The target is a MerR family transcriptional regulator from Actinomycetes, possibly a single domain of the protein: MPDKVSTPGERSPWEDRSIPFYTIGQVSELLGLTPAALRRMEAEDVVAPERSEGGQRRYSRDEVELLRQAKELADEGITLPGVRKVLELRRQVDRLEDEIAMLREEQSETDT

The starting binder is this nanobody: QVQLQESGGGLVQAGGSLRLSCAASGSSIKYYFVGWYRQAPGKQREFVAISFFKGTVYAGSVKGRFTISRDNAKNTVYLQMNSLEPEDTAVYYCNVGSPRGSYWGQGTQVTVSA

Backbone model:
Amino acid sequence: MPDKVSTPGERSPWEDRSIPFYTIGQVSELLGLTPAALRRMEAEDVVAPERSEGGQRRYSRDEVELLRQAKELADEGITLPGVRKVLELRRQVDRLEDEIAMLREEQSETDT
Amino acid sequence: QVQLQESGGGLVQAGGSLRLSCAASGSSIKYYFVGWYRQAPGKQREFVAISFFKGTVYAGSVKGRFTISRDNAKNTVYLQMNSLEPEDTAVYYCNVGSPRGSYWGQGTQVTVSA
């Protein structure tokens, strides 16, 4: 395994899915969405990307994944307010599943 | 749980080409961020190429020379490296980013001689 960024408090975009990294042009390339569509999704609170010091939007890996899901829901004909609601619920489910997985691993370690 | 195995590194003269492979097992990587990163001696690891969904993104220093691609049937990611320069010398790592975590291969050495 390559060395991780091992210093506490250090963050890298390839280790921490929450770090803003991708420009709007890069997200447009990854997802096949126009920048206008991405701005509309921001206006509808699907994502809220941070801005760099130069004012450019920066998206995290998690935000790009949310935008991918939003694209698929919109392609199915769901309005952006509906897309936002579905994504909010999916995030809640993901958090609960992660919590369950962590609790199960703790139980497995203590059961040995 | 994703295990990654890189291959295809080696020694090549400047101007040459290499193709790196990263075979994944344990889970399909079709829907995950996959990418290539590199670390030269004494430098921090840097992003080289990323593939996600239907798109790709490249570091500026390799754009036009390197191409990331996937073969979903083989659960494998490739990095075609053309017009190699001595500055491309590094250990190259495959990375898969899933909702549960980040998985890395052991790395493959690429050395470009003048």

Residues are numbered sequentially along each chain, without an antibody numbering scheme. All structures here are predicted, and every outcome is computed from their interfaces rather than measured.

The site combines target helices, carrying Gln26, Leu30, Leu31, Arg61, Val64, Glu65, Arg68 and Lys71, with loops carrying Trp14, Arg17, Phe21 and Tyr22. At the start, the binder's CDR2 lies against the helices through Phe52, Phe53 and Val57, while Phe33 of CDR1 meets the target's Tyr22, Arg61 and Val64. Framework residues cover the target's Trp14 and Phe21. In CDR3, the Pro99 backbone hydrogen bonds to the target's Arg17, and Arg100 pairs with the target's Glu97 and Asp98. Each design is built on the baseline, the best sequence so far, and compared with it.

The first design is G97D, and its predicted effect on binding is positive. The binder's Gly97, in CDR3, only grazes the target's Arg61. Aspartate rests against both Arg17 and Arg61 and forms salt bridges with them. The binder's Pro99 loses its hydrogen bond to Arg17, but placing a negative charge between two arginines apparently more than compensates. This design becomes the baseline.

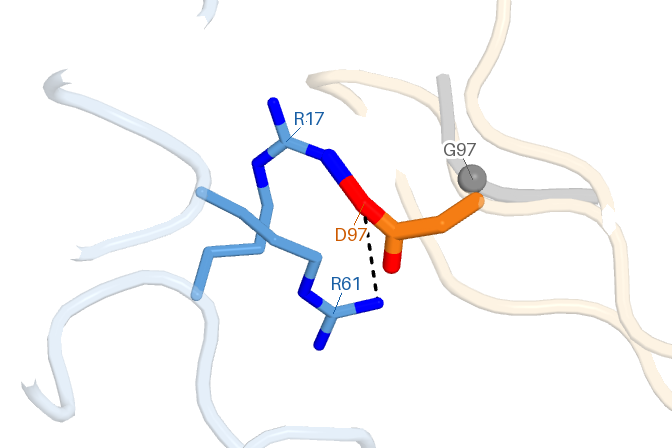
G97D beside the target's Arg17 and Arg61, with the old side chain in gray, the new one in orange and target residues in blue. The close-ups each come from a single predicted structure, whose polar contacts are dashed; the text goes by what most predictions agree on, which may be fewer bonds.

With F52L/D97I/S102I, the complex is predicted to form far less readily, and no reliable pose emerges. Leucine replaces the CDR2 ring that lies against the target's Leu31, Val64, Glu65 and Arg68, while isoleucine at 97 cannot make salt bridges. The binder's Ser102 only brushes the target's Trp14. The first two swaps are the likelier causes, though neither is isolated.

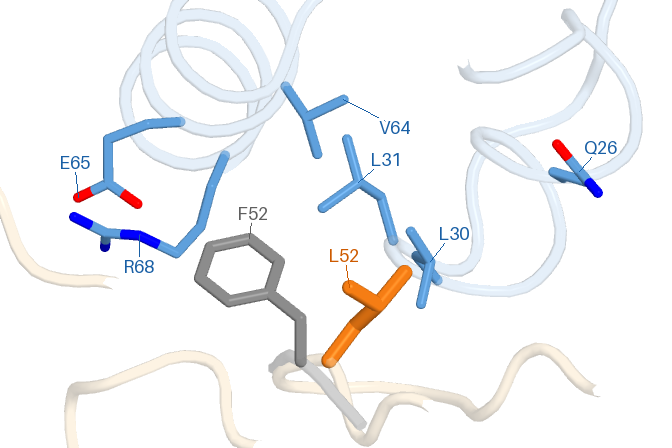
F52L overlaid on the earlier pose, near the target's Leu31, Val64, Glu65 and Arg68.

Introducing Y31H/D97Q/P99W is expected to lower binding. Gln97 hydrogen bonds to the target's Arg61 and the backbone of its Trp14, but has no charge for salt bridges. The binder's Trp99 makes a backbone hydrogen bond to Arg17, and His31 gives up tyrosine's faint contact with the target's Glu65. The new hydrogen bonds seem a poor substitute for ion pairs, although the other swaps may contribute.

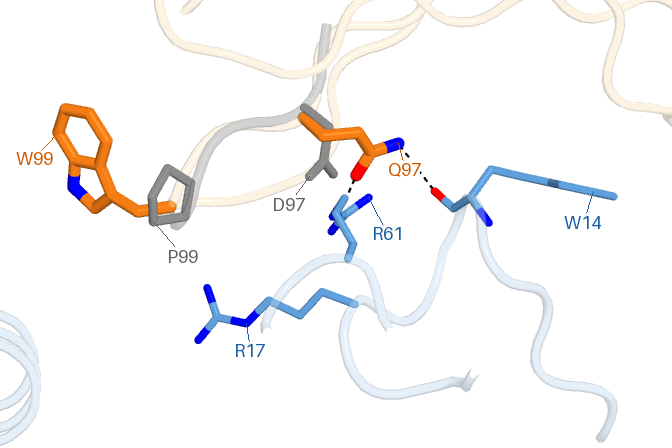
D97Q and P99W with the target's Trp14, Arg17 and Arg61.

The computed effect of F52E/T56W/R100H is strongly negative, leaving no dependable pose. Glutamate puts a charge where the binder's Phe52 covers the target's nonpolar Leu31 and Val64, which is probably costly. Tryptophan also adds bulk at 56, where threonine skims the target's Glu29 and Leu30. The binder's Arg100 has no stable contact to lose in this baseline.

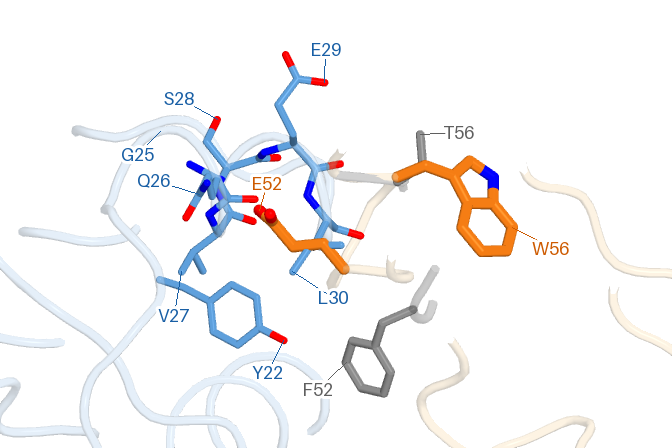
F52E and T56W overlaid on the earlier pose, near the target's Tyr22, Gln26, Glu29 and Leu30.

Upon I50L/K54R/D97W, the modelled complex forms far less readily and cannot be placed with confidence. The binder's Ile50 sits against the target's Tyr22. Its Lys54 shares a backbone hydrogen bond with the target's Leu30 and lies against the like-charged Lys71. Both of those swaps are conservative, so suspicion falls mainly on replacing the charged Asp97 with a large neutral ring.

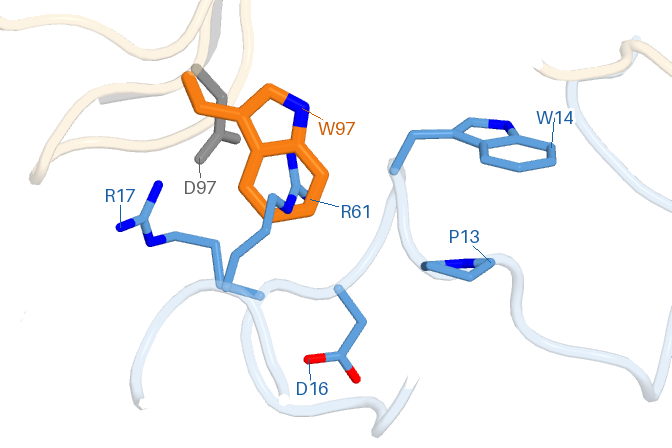
D97W overlaid on the earlier pose, near the target's Trp14, Arg17 and Arg61.

Introducing S98K is predicted to leave binding about as it is. The binder's Ser98 makes a backbone hydrogen bond to the target's Arg17, whereas lysine hardly reaches that residue. The bond therefore seems dispensable, and a flexible, charged side chain is tolerated here. The baseline keeps serine.

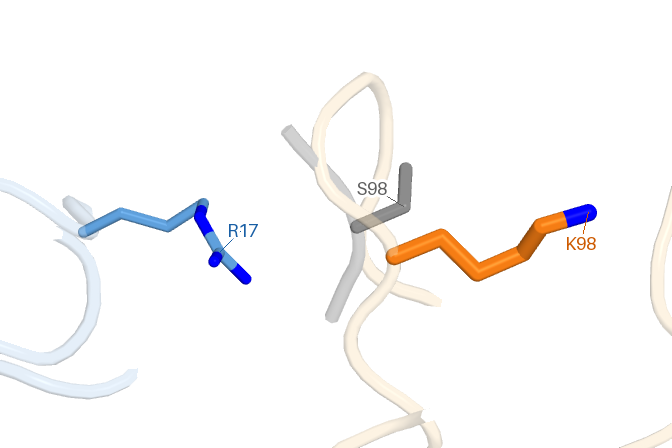
S98K beside the target's Arg17.

V34A/F53G/D97G has a strongly negative predicted effect, with no trustworthy pose. Glycine at 53 removes a ring that contacts the target's Leu31, Arg68, Lys71 and Glu72, and glycine at 97 removes the salt bridges. The starting binder docks with Gly97, so that reversal alone is unlikely to explain the result. Losing the ring may, although the binder's Val34, which has no lasting target contact, could matter for the fold.

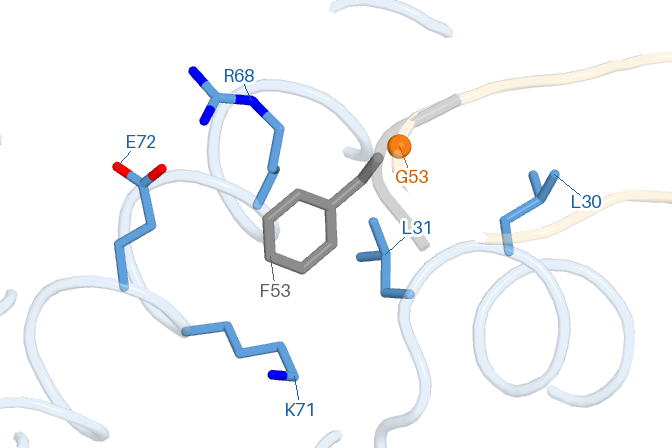
F53G with the target's Leu31, Arg68, Lys71 and Glu72.

With S98W, the complex is expected to form far less readily, and its pose becomes uncertain. Losing the serine's backbone hydrogen bond to the target's Arg17 is an unlikely explanation, since lysine loses it harmlessly. More plausibly, the rigid, bulky indole crowds the interface or distorts CDR3 next to the binder's Asp97.

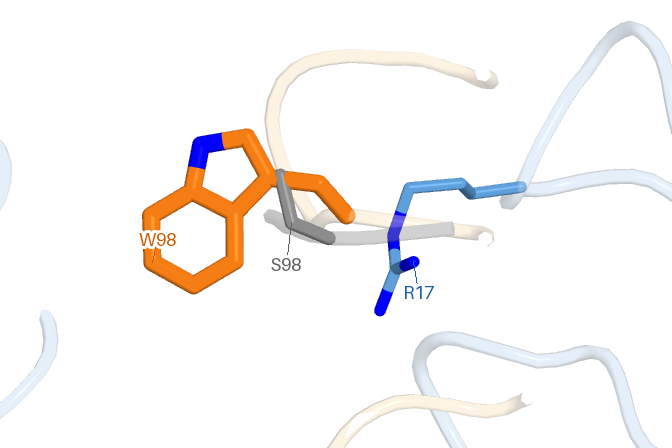
S98W overlaid on the earlier pose, beside the target's Arg17.

Introducing F52W is predicted to lower binding sharply, again without a reliable pose. This swap comes alone, so the loss belongs to binder position 52. Tryptophan is still aromatic, but it is larger and carries a polar NH. The patch around the target's Leu31, Val64 and Arg68 appears to suit the shape of phenylalanine better.

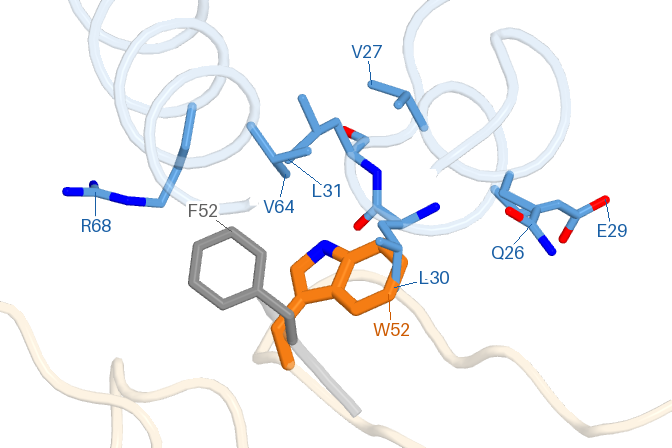
F52W overlaid on the earlier pose, near the target's Leu30, Leu31, Val64 and Arg68.

The computed effect of Y31N/S98N is positive. The binder's Asn31 drops tyrosine's marginal contact with the target's Glu65, and Asn98 only brushes the target's Arg17, where serine had a backbone hydrogen bond. Elsewhere, the framework's Phe47 gains contact with the target's Trp14. The swapped residues' own contacts do not explain the gain, and neither can be credited separately. Both enter the baseline.

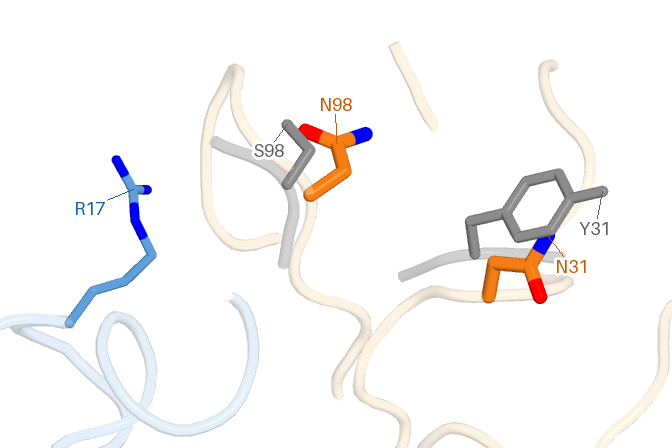
S98N and Y31N, with the target's Arg17.

Upon Y32F/F33M/V57I, the complex is predicted to form more readily. The binder's Ile57 keeps valine's contacts with the target's Gln26 and Leu30 and extends to Tyr22. Met33 retains the target's Tyr22 and Arg61 but releases Val64, and position 32 stays out of steady contact. Nearby, the binder's Lys54 now meets the target's Leu31, while Phe52 loses Glu65 and Asp97 keeps its salt bridges with less packing against Arg61. A snugger nonpolar fit may underlie the gain, and all three swaps join the baseline.

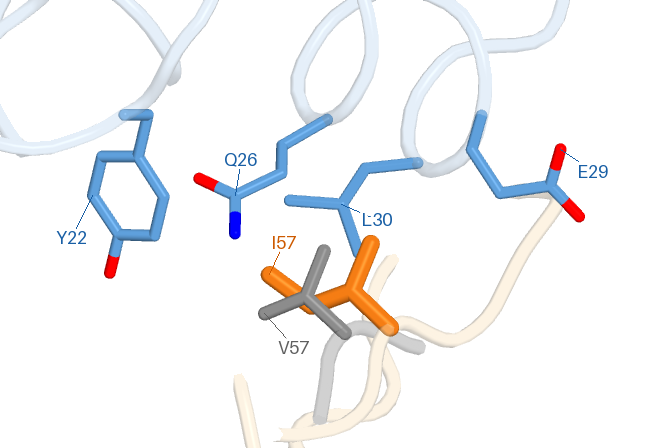
V57I with the target's Tyr22, Gln26, Glu29 and Leu30.

Introducing F52M/F53H/I57N is expected to lower binding greatly, and no convincing pose is found. The binder trades its ring at 52 for a flexible chain and puts more polar residues at 53 and 57. Together, these swaps probably strip much of the nonpolar cover from the target's Tyr22, Leu30 and Leu31.

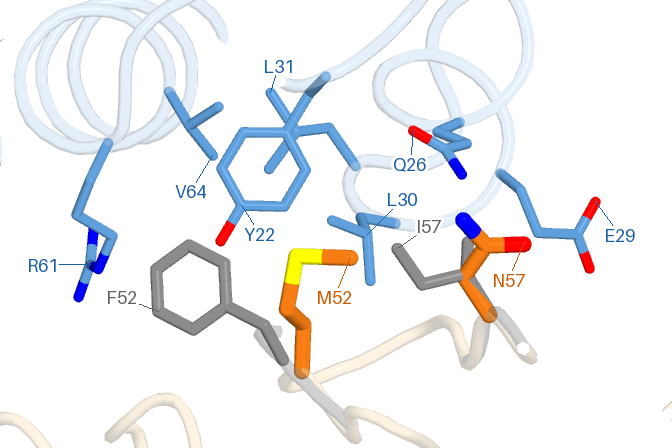
F52M and I57N overlaid on the earlier pose, near the target's Tyr22, Leu30, Leu31 and Val64.

The predicted effect of F52W/F53M/N98Q is negative. This time Trp52 is accommodated, keeping the target's Leu31, Val64 and Arg68 and adding Arg61, so the larger ring can fit in some settings. Met53, however, holds only Leu31 and gives up Arg68, Lys71 and Glu72. Gln98 lacks the backbone hydrogen bond to the target's Arg17 that Asn98 makes in the current baseline. The binder's Lys54 and Gly55 also lose their backbone bonds to the target's Leu30, suggesting that CDR2 sits less snugly.

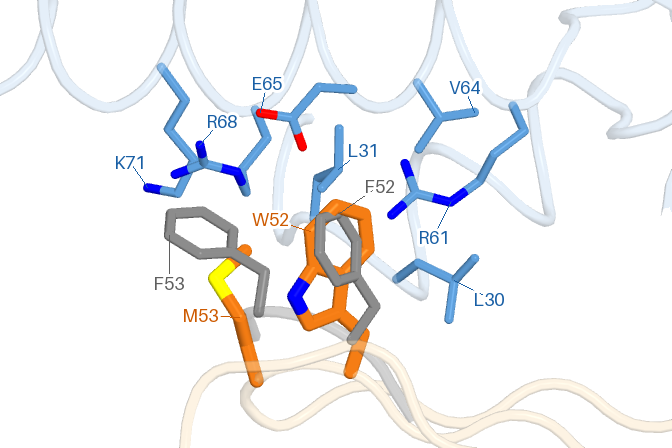
F52W and F53M with the target's Leu31, Arg61, Val64, Arg68 and Lys71.

With D97W alone, the modelled complex forms far less readily and has no secure pose. The binder loses its salt bridges to the target's Arg17 and Arg61. Because glycine and glutamine at 97 both permit docking, tryptophan's bulk probably adds to the cost of the missing charge.

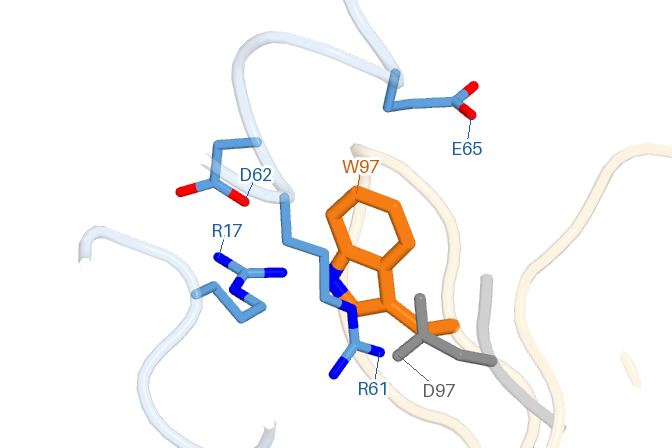
D97W with the target's Arg17, Arg61, Asp62 and Glu65.

Introducing F52K is predicted to lower binding steeply, leaving the pose unresolved. The binder's Phe52 lies against the target's Leu31, Val64 and Arg68. Lysine offers no flat ring and brings a positive charge to a largely nonpolar patch flanked by arginine, both likely disadvantages.

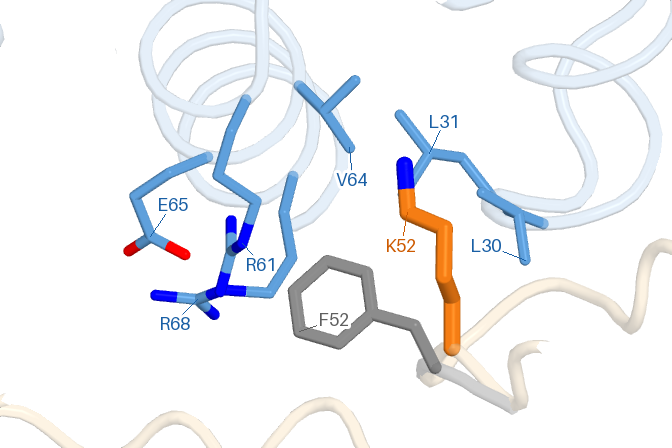
F52K overlaid on the earlier pose, near the target's Leu31, Arg61, Val64 and Arg68.

The computed effect of F52I/T56I is strongly negative, and the binder shifts on the target. Ile52 touches the target's Leu30, Leu31 and Arg68 but loses Val64, while Ile56 remains as peripheral as threonine. The binder's Asn31 and Phe32 pick up Arg68, but its Lys54 loses both Leu31 and the backbone bond to Leu30. At the target's Trp14, framework Arg45 replaces Phe47. The result suggests that being hydrophobic is not enough at 52, though the swap is not isolated.

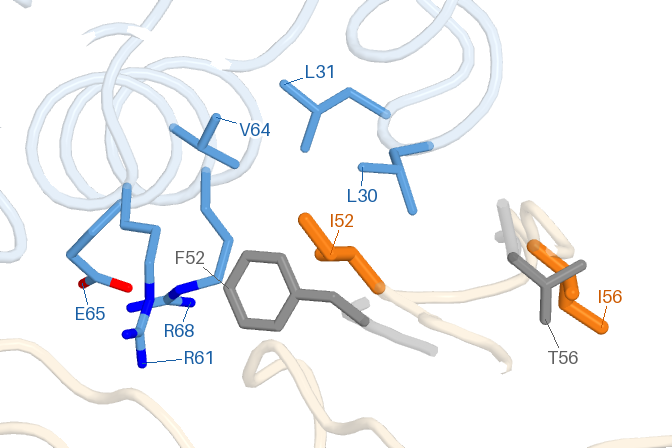
F52I and T56I with the target's Leu30, Leu31, Val64 and Arg68.

Upon F53K, the complex is expected to form far less readily. Phenylalanine spans the target's Leu31, Arg68, Lys71 and Glu72, whereas lysine finds no stable contact, perhaps repelled by the basic residues. The pose moves, and the binder's Phe52 loses the target's Val64 while Met33 trades Arg61 for it. A new hydrogen bond from the binder's Tyr37 to the target's Tyr22 does not make up the predicted loss.

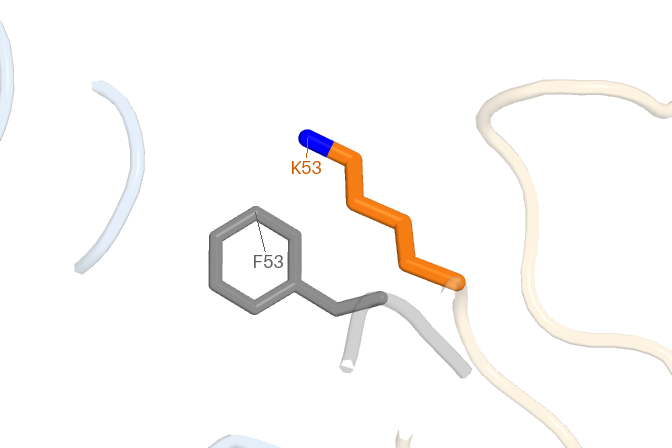
F53K with the earlier binder overlaid on the new pose and no target residue near enough to draw.

Introducing F52D/P99Y is predicted to lower binding substantially, with no credible pose. Aspartate is short and charged, and so is ill suited to covering the target's Leu31 and Val64. Tyrosine also replaces the binder's Pro99, which now rests against the target's Glu65 and may help shape CDR3, so either swap could contribute.

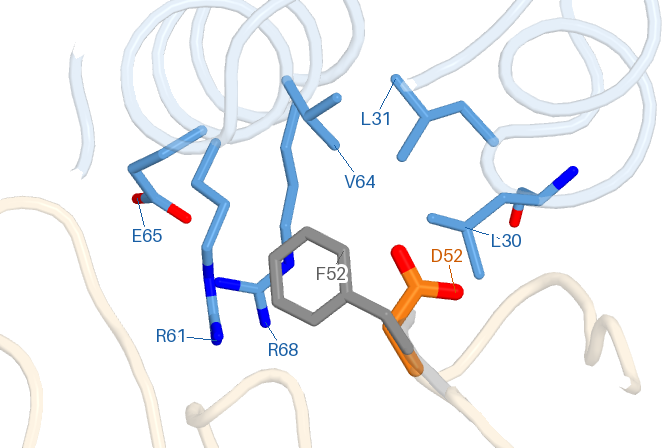
F52D with the target's Leu31, Val64, Glu65 and Arg68.

The predicted effect of M33F is negative. Phenylalanine keeps the target's Arg61 and regains Val64, but loses Tyr22. The binder's Phe52 recovers contact with Glu65 and its Asp97 with Arg61, while Lys54 lets go of Leu31. This reversal isolates one of the earlier swaps and shows that methionine is favored in this setting, perhaps because its flexible chain adapts to the space between the target's Tyr22 and Arg61.

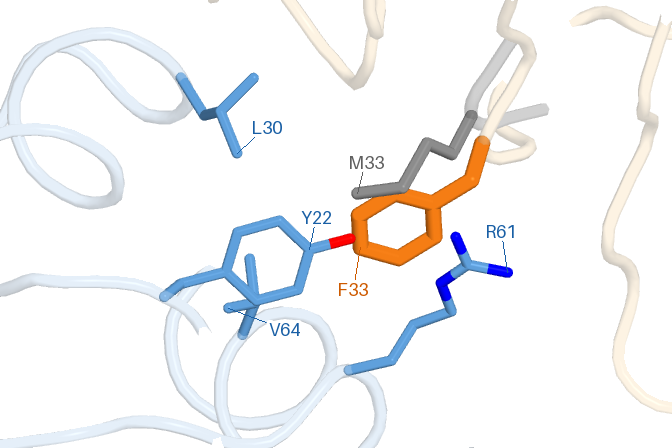
M33F with the target's Tyr22, Leu30, Arg61 and Val64.

The best design overall carries Y31N/Y32F/F33M/V57I/G97D/S98N. It has a confidently modelled interface and is predicted to bind far better than the starting nanobody: QVQLQESGGGLVQAGGSLRLSCAASGSSIKNFMVGWYRQAPGKQREFVAISFFKGTIYAGSVKGRFTISRDNAKNTVYLQMNSLEPEDTAVYYCNVDNPRGSYWGQGTQVTVSA

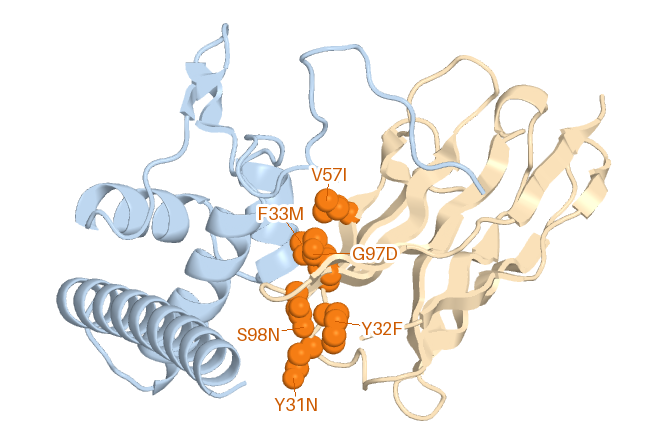
The whole final complex, with the target in pale blue, the binder in pale orange and side chains that differ from the start as orange spheres.

For this target, the predictions favor phenylalanine at binder positions 52 and 53, covering the target's Leu31, Val64 and the stretch from Arg68 to Glu72. Every design that replaces either ring fares worse, whether the substitute is charged, aliphatic or a larger aromatic. They also favor a small acidic residue at 97, with aspartate bridging the target's Arg17 and Arg61. Methionine is preferred to phenylalanine at 33, and isoleucine at 57 fits against the target's Tyr22, Gln26 and Leu30, though its benefit is never isolated.

The supporting contacts worth keeping are the backbone hydrogen bonds from the binder's Lys54 and Gly55 to the target's Leu30, and the framework aromatics Tyr37, Phe47 and Trp104 around the target's Trp14. Binder position 98 accepts serine, asparagine or lysine, while 31 and 32 make no steady contact in the final pose. The predictions argue against charge at 52 or 53, tryptophan at 97 or 98, and giving up the negative charge between the target's two arginines.